Interviewer: How does the starting design, a 94-residue minibinder, sit on LptC, the periplasmic protein of the LPS export ABC transporter from Legionellales?

Target: MNTFKQSLWLCLIIIGLAYGGWYFIRPAYQFKLDETSLLTLPDGYAKNLSIQQFDEKGHLNHHLQALSMQSIPQDNAHDFKMPVLTLYEDNQAPWVISAKTARAIYGGQQITLCHDVIIKQAHHATHPASLFKTTELTYFPKQKFATTDKAIMFKQPDKIVHAVGMNAQLDKKHVQLLHHTRVIFTPKP

Starting binder: MSNLTIEFEFDVGEPFILKLPDDDTFRFPVYKDSPSAVSLDALFDFVDKLRERLSKDRDYVSVEIINENGNSKIIKVYKSEDGKIVKFSVPKLD

Predicted complex (target, then binder):
């Protein structure tokens, strides 16, 4: 199971979208006014974005959806509205990652999800349902590192975890809870 | 096994060790950039062991909390009045 490779490939897809939109734009340096002002304005827009990636066997591997995407030249940025990413895995329910907004900057080297960030996986076979919520989450694809300084909630059928702040090193499956950790463990039904 | 609900809470700015009876120990490191950070694996393991001991018809379990300077404190962890909930907080060692 290559969840980290799939997550990395997801970030590369987002990077590819951000990068592709920017390169689609125009000949360099056609500015009428203040270069800084022109660099901060959107120069590209996509509506009802839907991108599918298939694995070597031809099965759907990743699916990125968004209501809209805007390209911003400064910092090679791309803003997504209502992004939903689905990661399909063999013998498991898919992981679904959503937020109200996402911003990829520096060519997708840094991806920030904001407002109602939800990561979930439904129950399947011996894998319990998982739900993770926060208000902001930043992911660095090259480092395979996710971080937030906001309140988080993680939930499975027999446990609920609250904390303020989290660091996750995804390739090592290590999660650190930074402050005010509270855990509730209930008996399994 | 256990029908106990465990509510566990901490916010300790230094490394500490939790000891259960029979020398089960759980180390909770503090990282320089995250003074209250803990590993989830160590946390889940401690809670499972605590629940196991309280499920054997004990009124309480003694937990020893040790900081890296060797200062320690023993806390008796009790079940709630209805016998279904256990609340535990790690205090600061001064």
């Amino acid at each position: 199971m290559n969840t980290f490779k799939q997550s990395l490939w997801l970030c590369l897809i987002i990077i590819g979208l951000a990068y592709g939109g920017w390169y689609f734009i125009r000949p360099a340096y056609q500015f009428k006014l203040d270069e800084t002002s022109l660099l901060t304005l959107p120069d590209g827009y996509a509506k009802n974005l839907s991108i599918q990636q298939f694995d070597e066997k031809g099965h759907l591997n990743h699916h990125l959806q968004a209501l809209s995407m805007q390209s911003i030249p400064q910092d090679n940025a791309h803003d997504f509205k209502m992004p939903v990413l689905t990661l399909y895995e063999d013998n498991q329910a898919p992981w679904v990652i959503s937020a109200k907004t996402a911003r990829a900057i520096y060519g997708g080297q840094q991806i920030t999800l904001c407002h109602d960030v939800i990561i979930k996986q439904a129950h399947h076979a011996t894998h319990p349902a998982s739900l993770f919520k926060t208000t902001e989450l930043t992911y660095f694809p090259k480092q395979k590192f996710a971080t937030t300084d906001k309140a988080i909630m993680f939930k499975q059928p027999d446990k609920i975890v609250h904390a303020v702040g989290m660091n996750a090193q995804l390739d090592k499956k290590h999660v650190q809870l930074l402050h005010h950790t509270r855990v509730i463990f209930t008996p399994k039904p | 096994m256990s029908n106990l609900t465990i509510e566990f809470e901490f916010d300790v700015g230094e490394p500490f060790i939790l000891k259960l009876p029979d020398d089960d120990t759980f180390r909770f490191p503090v990282y320089k950039d995250s003074p209250s950070a803990v590993s989830l694996d160590a946390l889940f393991d401690f809670v499972d062991k605590l629940r196991e001991r309280l499920s054997k018809d004990r009124d309480y379990v003694s937990v020893e909390i040790i900081n890296e300077n060797g200062n320690s404190k023993i806390i008796k962890v009790y079940k709630s009045e209805d016998g279904k909930i256990v609340k535990f907080s790690v205090p600061k060692l001064d």

Designer: Its first strand pairs with the target's backbone at T181, V183 and F185. Its first helix covers a hydrophobic patch including V175, L177, V183 and F185, and a loop lies along Q176 to L178. All structures and outcomes here are computed predictions, not measurements.

Interviewer: With that as the baseline, how does L4->W + F8->Y + Y31->P + V47->W fare?

Designer: It scores below, with no reliable pose. The binder's F8 pairs with V183 and its V47 touches F185, so larger rings might crowd the interface. Loop proline could also disturb Y31's contact with Q176.

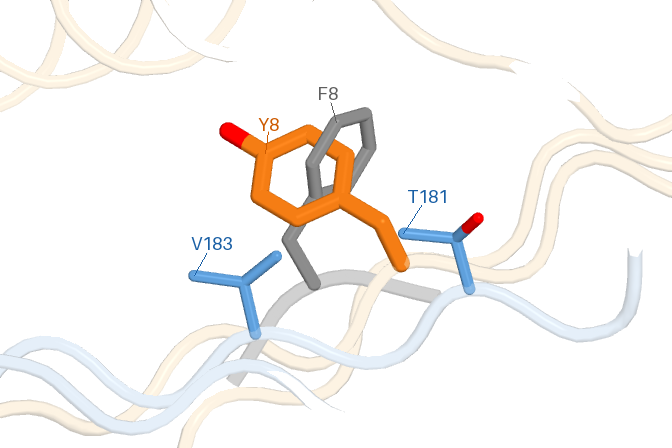
F8->Y overlaid on the earlier pose near T181 and V183, with the old side chain gray, the new orange and target residues blue. Dashes in these pictures mark polar contacts in a single prediction; the text follows the consensus of the predictions, so the two can differ.

Interviewer: What about E7->F + E9->L + Y31->K + S36->N?

Designer: This mutant scores below too, and its placement is uncertain. On the binder strand, E7 rests against I184 and E9 forms a salt bridge with R182. Leucine cannot supply that charge, though any of the substitutions could be responsible.

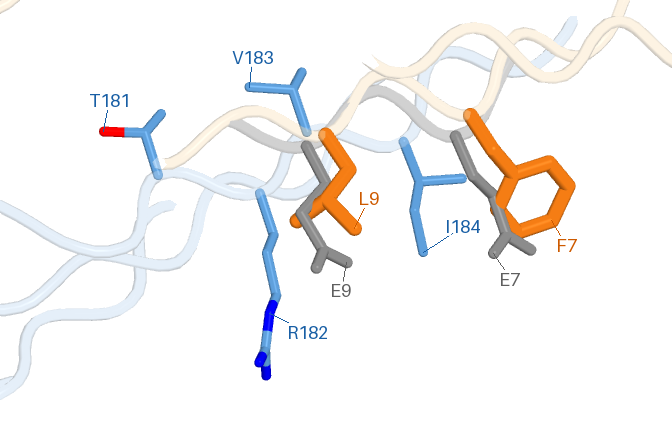
E7->F + E9->L beside target residues T181 to I184.

Interviewer: And V38->I + V47->L + R51->Y + D57->G?

Designer: That scores above and becomes the baseline. In the binder helix, L47 reaches V183 as well as F185, and Y51 settles against P187, where arginine only grazed the target. Fuller hydrophobic coverage probably outweighs the loss of position 38's backbone bond to L177. Loop residue 57 makes no lasting contact.

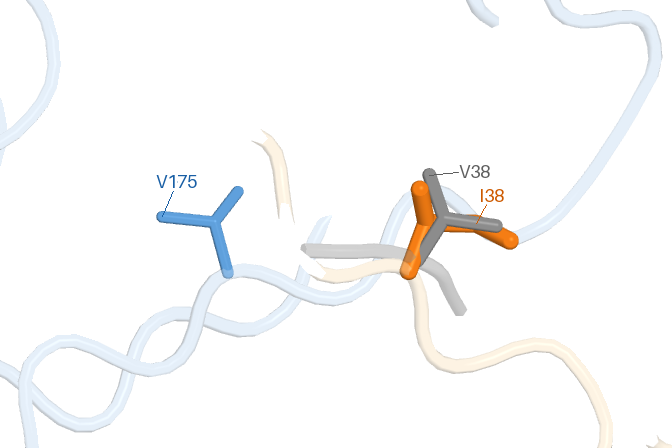
V38->I near target V175, with the old binder overlaid on the new pose.

Interviewer: What happens with L47->V + Y51->K?

Designer: It scores below the baseline. The shorter valine loses the target's V183, and lysine lies against F185 instead of P187. That suggests these helix positions matter, without separating their contributions.

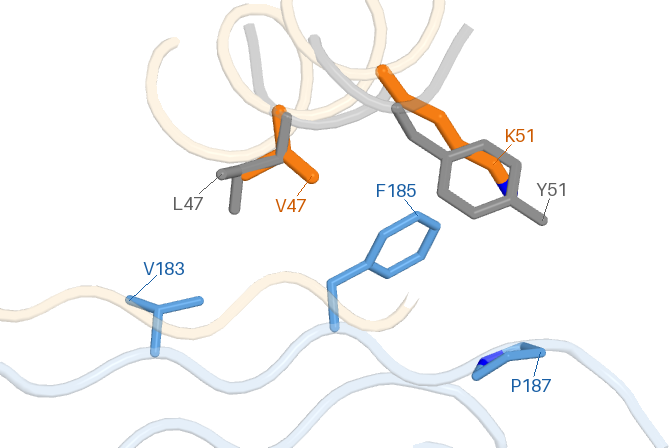
L47->V + Y51->K with target V183, F185 and P187.

Interviewer: How about I6->V + A37->L?

Designer: It scores far below, and no convincing pose emerges. Binder I6 both pairs with and leans on F185, while A37 sits against Q176. Trimming the strand residue may weaken packing, or the enlarged loop residue may not fit.

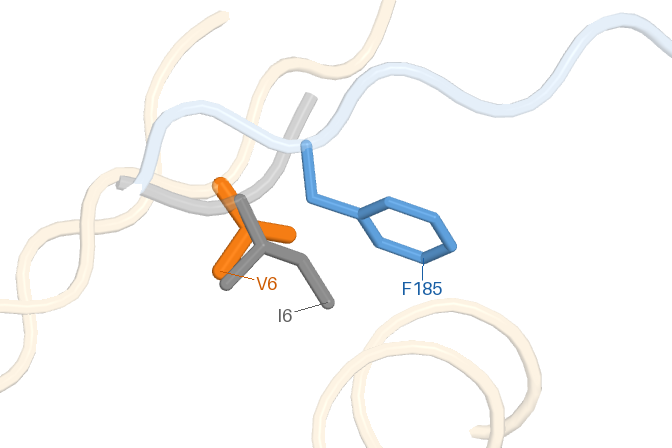
I6->V beside target F185.

Interviewer: Where does L4->I + F10->H + Y31->R + Y51->K land?

Designer: Below the baseline. Binder H10 keeps the backbone bond to T181 but loses phenylalanine's packing. R31 trades H174 for a hydrogen bond to Q176, K51 still reaches P187, and I4 remains peripheral. Replacing these aromatics with more polar groups may cost more than the loop's new backbone bonds return.

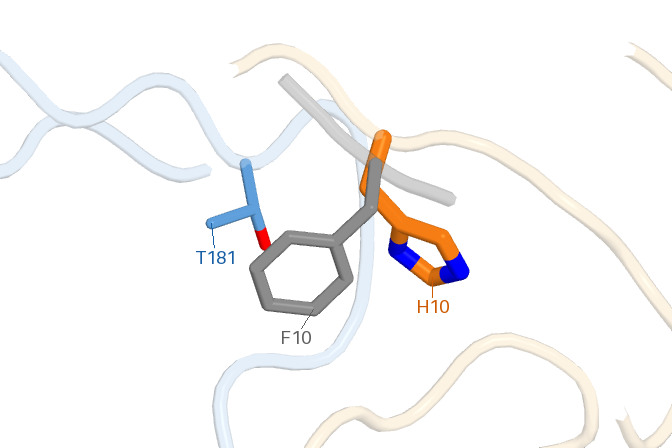
F10->H next to target T181.

Interviewer: And Y31->T + A37->Q + D41->E + Y51->V?

Designer: This one scores far below, without a dependable pose. It removes the binder tyrosines touching H174 and P187, enlarges the residue against Q176, and lengthens a helix acid paired with the target's K5. Lost ring contacts are one plausible cause.

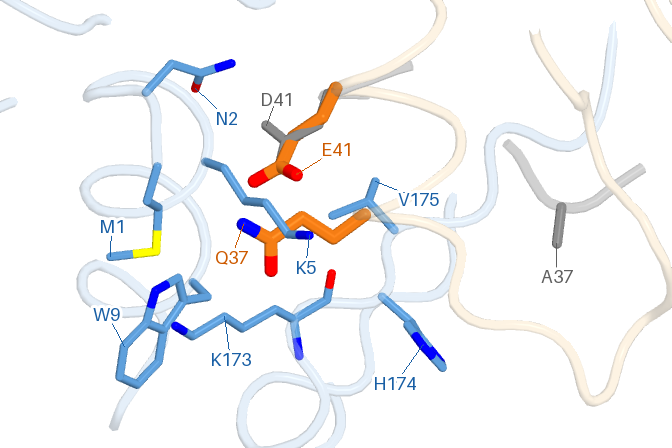
A37->Q + D41->E overlaid on the earlier pose, with target residues including K5, H174 and V175.

Interviewer: What does M1->L + D11->H do?

Designer: It scores below, and the pose shifts. Binder D11, on the first strand, touches H180, but histidine there finds no stable partner. The terminal residue also loses its faint contact with P189. An acid may suit this histidine-bearing target loop better.

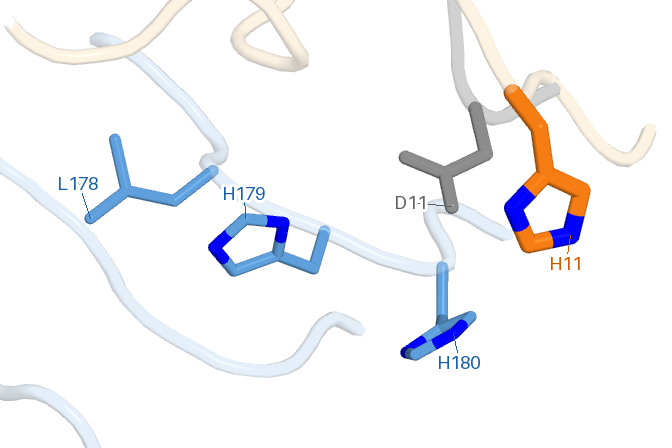
D11->H near target L178, H179 and H180.

Interviewer: How does F8->I + V12->E compare?

Designer: It scores above, and both substitutions carry forward. Binder I8 keeps the backbone bond to V183 and adds side-chain packing; branched residues generally suit strands. In the following loop, valine had no regular partner, whereas E12 hydrogen-bonds to H179 and H180. Binder I38 and L40 also gain backbone bonds to L177 and V175. Either substitution could drive the gain.

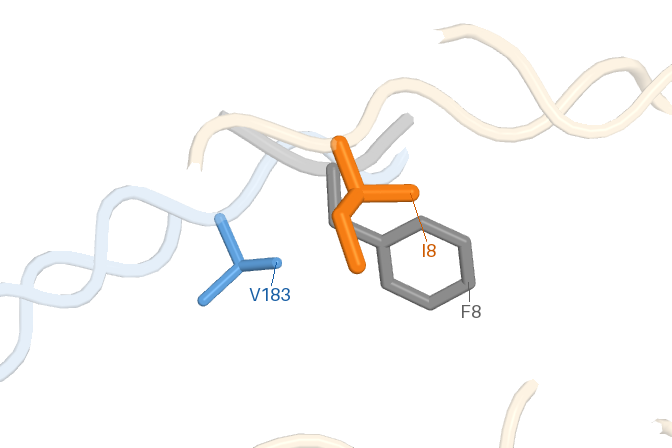
F8->I beside target V183.

Interviewer: What about E12->D + D48->S?

Designer: The pair scores below the new baseline. Binder D12 holds H179 but loses the hydrogen bond to H180, perhaps through shorter reach. Helix position 48 only brushes F185 either way.

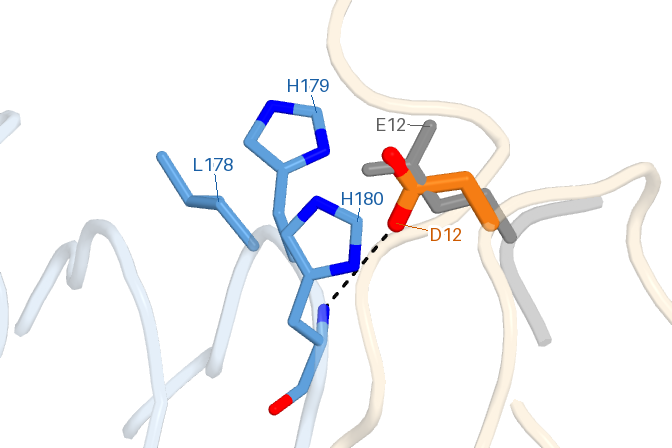
E12->D facing target L178, H179 and H180.

Interviewer: And S36->G + S62->D?

Designer: That mutant scores above and takes over as baseline. The contacts don't explain why: the binder loop loses S36's hydrogen bond to the L178 backbone, and position 62, on the fourth strand, has no consistent target contact.

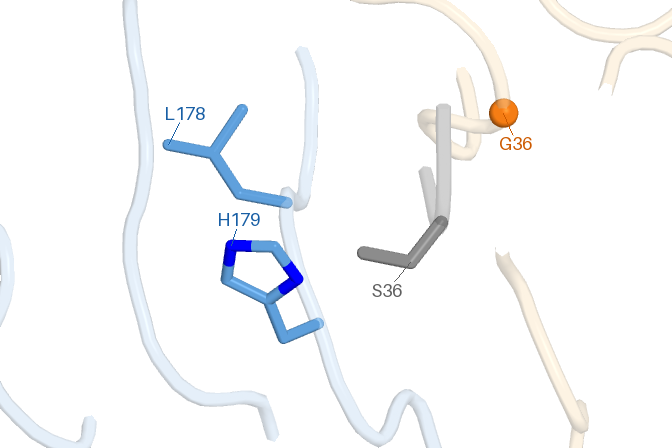
S36->G near target L178 and H179.

Interviewer: How does S39->V + Y60->E turn out?

Designer: It scores below. Binder loop position 39 skims V175 before and after, losing only a marginal touch on Q176, and strand position 60 stays unengaged. The interface offers little explanation.

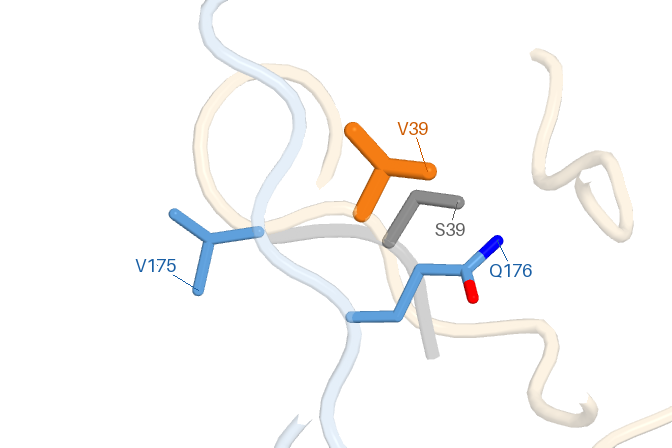
S39->V beside target V175 and Q176.

Interviewer: What of Y31->R + L40->F?

Designer: It scores far below. Binder Y31 lies against H174 and Q176, with a hydrogen bond to the latter, and arginine keeps none of this. In the helix, F40 reaches F154 and L177 but loses the backbone bond to V175, while binder F44 loses F154. The larger ring may displace its neighbour.

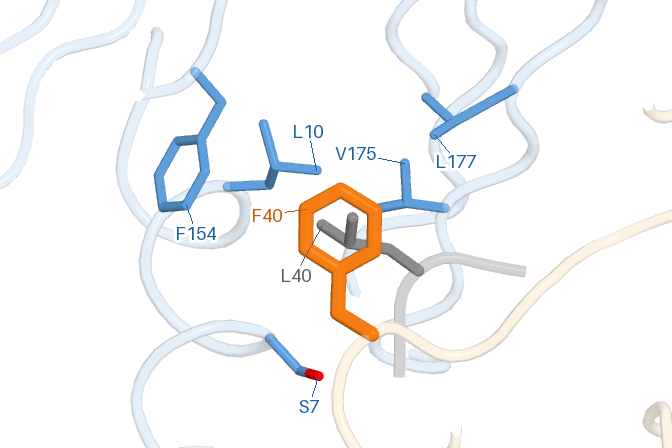
L40->F with target residues including F154, V175 and L177.

Interviewer: And E12->D + P29->K?

Designer: This scores below the baseline. Here binder D12 hydrogen-bonds to both H179 and the H180 backbone, so reach alone cannot explain aspartate's showing. K29 loses proline's light touch on Q176 and may loosen the binder loop, but the cause is unclear.

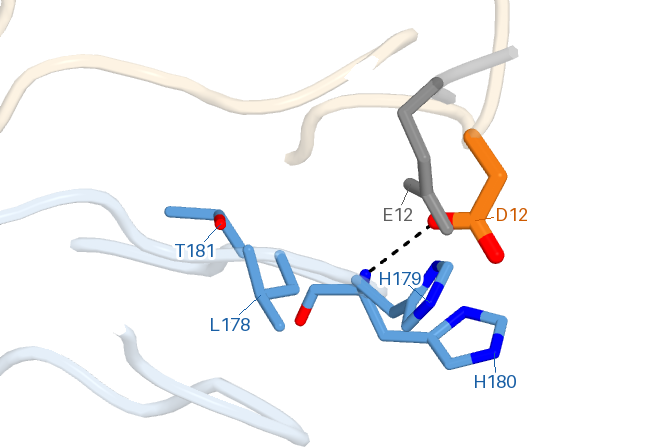
E12->D alongside target residues L178 to T181.

Interviewer: How does L4->I + E7->N + I8->R + L47->M fare?

Designer: It scores far below, with no trustworthy pose. Binder E7 normally touches I184, and I8 and L47 both meet V183. Arginine would bring charge into that hydrophobic patch, a likely problem, though it is never tested alone.

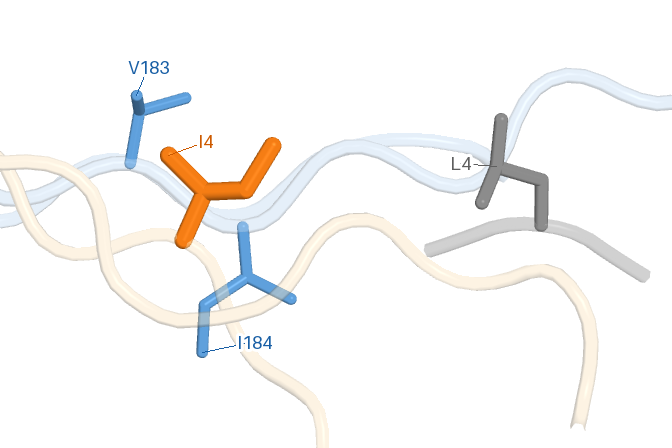
L4->I overlaid on the earlier pose, with target V183 and I184.

Interviewer: Which design comes out best overall?

Designer: The one carrying V38->I + V47->L + R51->Y + D57->G, then F8->I + V12->E, then S36->G + S62->D. It scores far above the start, with a confidently predicted interface.

Its sequence: MSNLTIEIEFDEGEPFILKLPDDDTFRFPVYKDSPGAISLDALFDFLDKLYERLSKGRDYVDVEIINENGNSKIIKVYKSEDGKIVKFSVPKLD

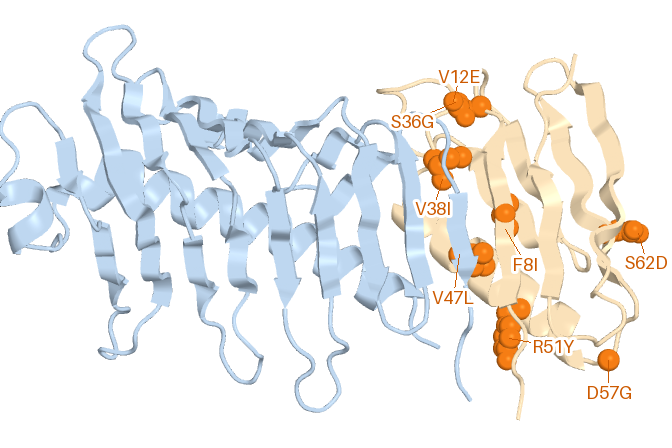
The final complex, with the target pale blue, the binder pale orange and side chains changed from the start as orange spheres.

Interviewer: So what does this target want from a binder?

Designer: The predictions favor backbone pairing on two fronts: binder I6, I8 and F10 with target F185, V183 and T181, and binder I38 and L40 with target L177 and V175. They favor hydrophobic side chains at those binder positions, plus L43, F44, L47 and Y51 covering the patch from F154 and V161 across to P187. Around the edge, they favor tyrosine at binder position 31 against H174 and Q176, and glutamate at 12 beside H179 and H180.

They lean against charge at binder position 8, extra bulk at 37 or 40, trimming 6, 12 or 47, and replacing the aromatics at 10, 31 and 51. Since every mutant combines substitutions, these preferences remain inferences.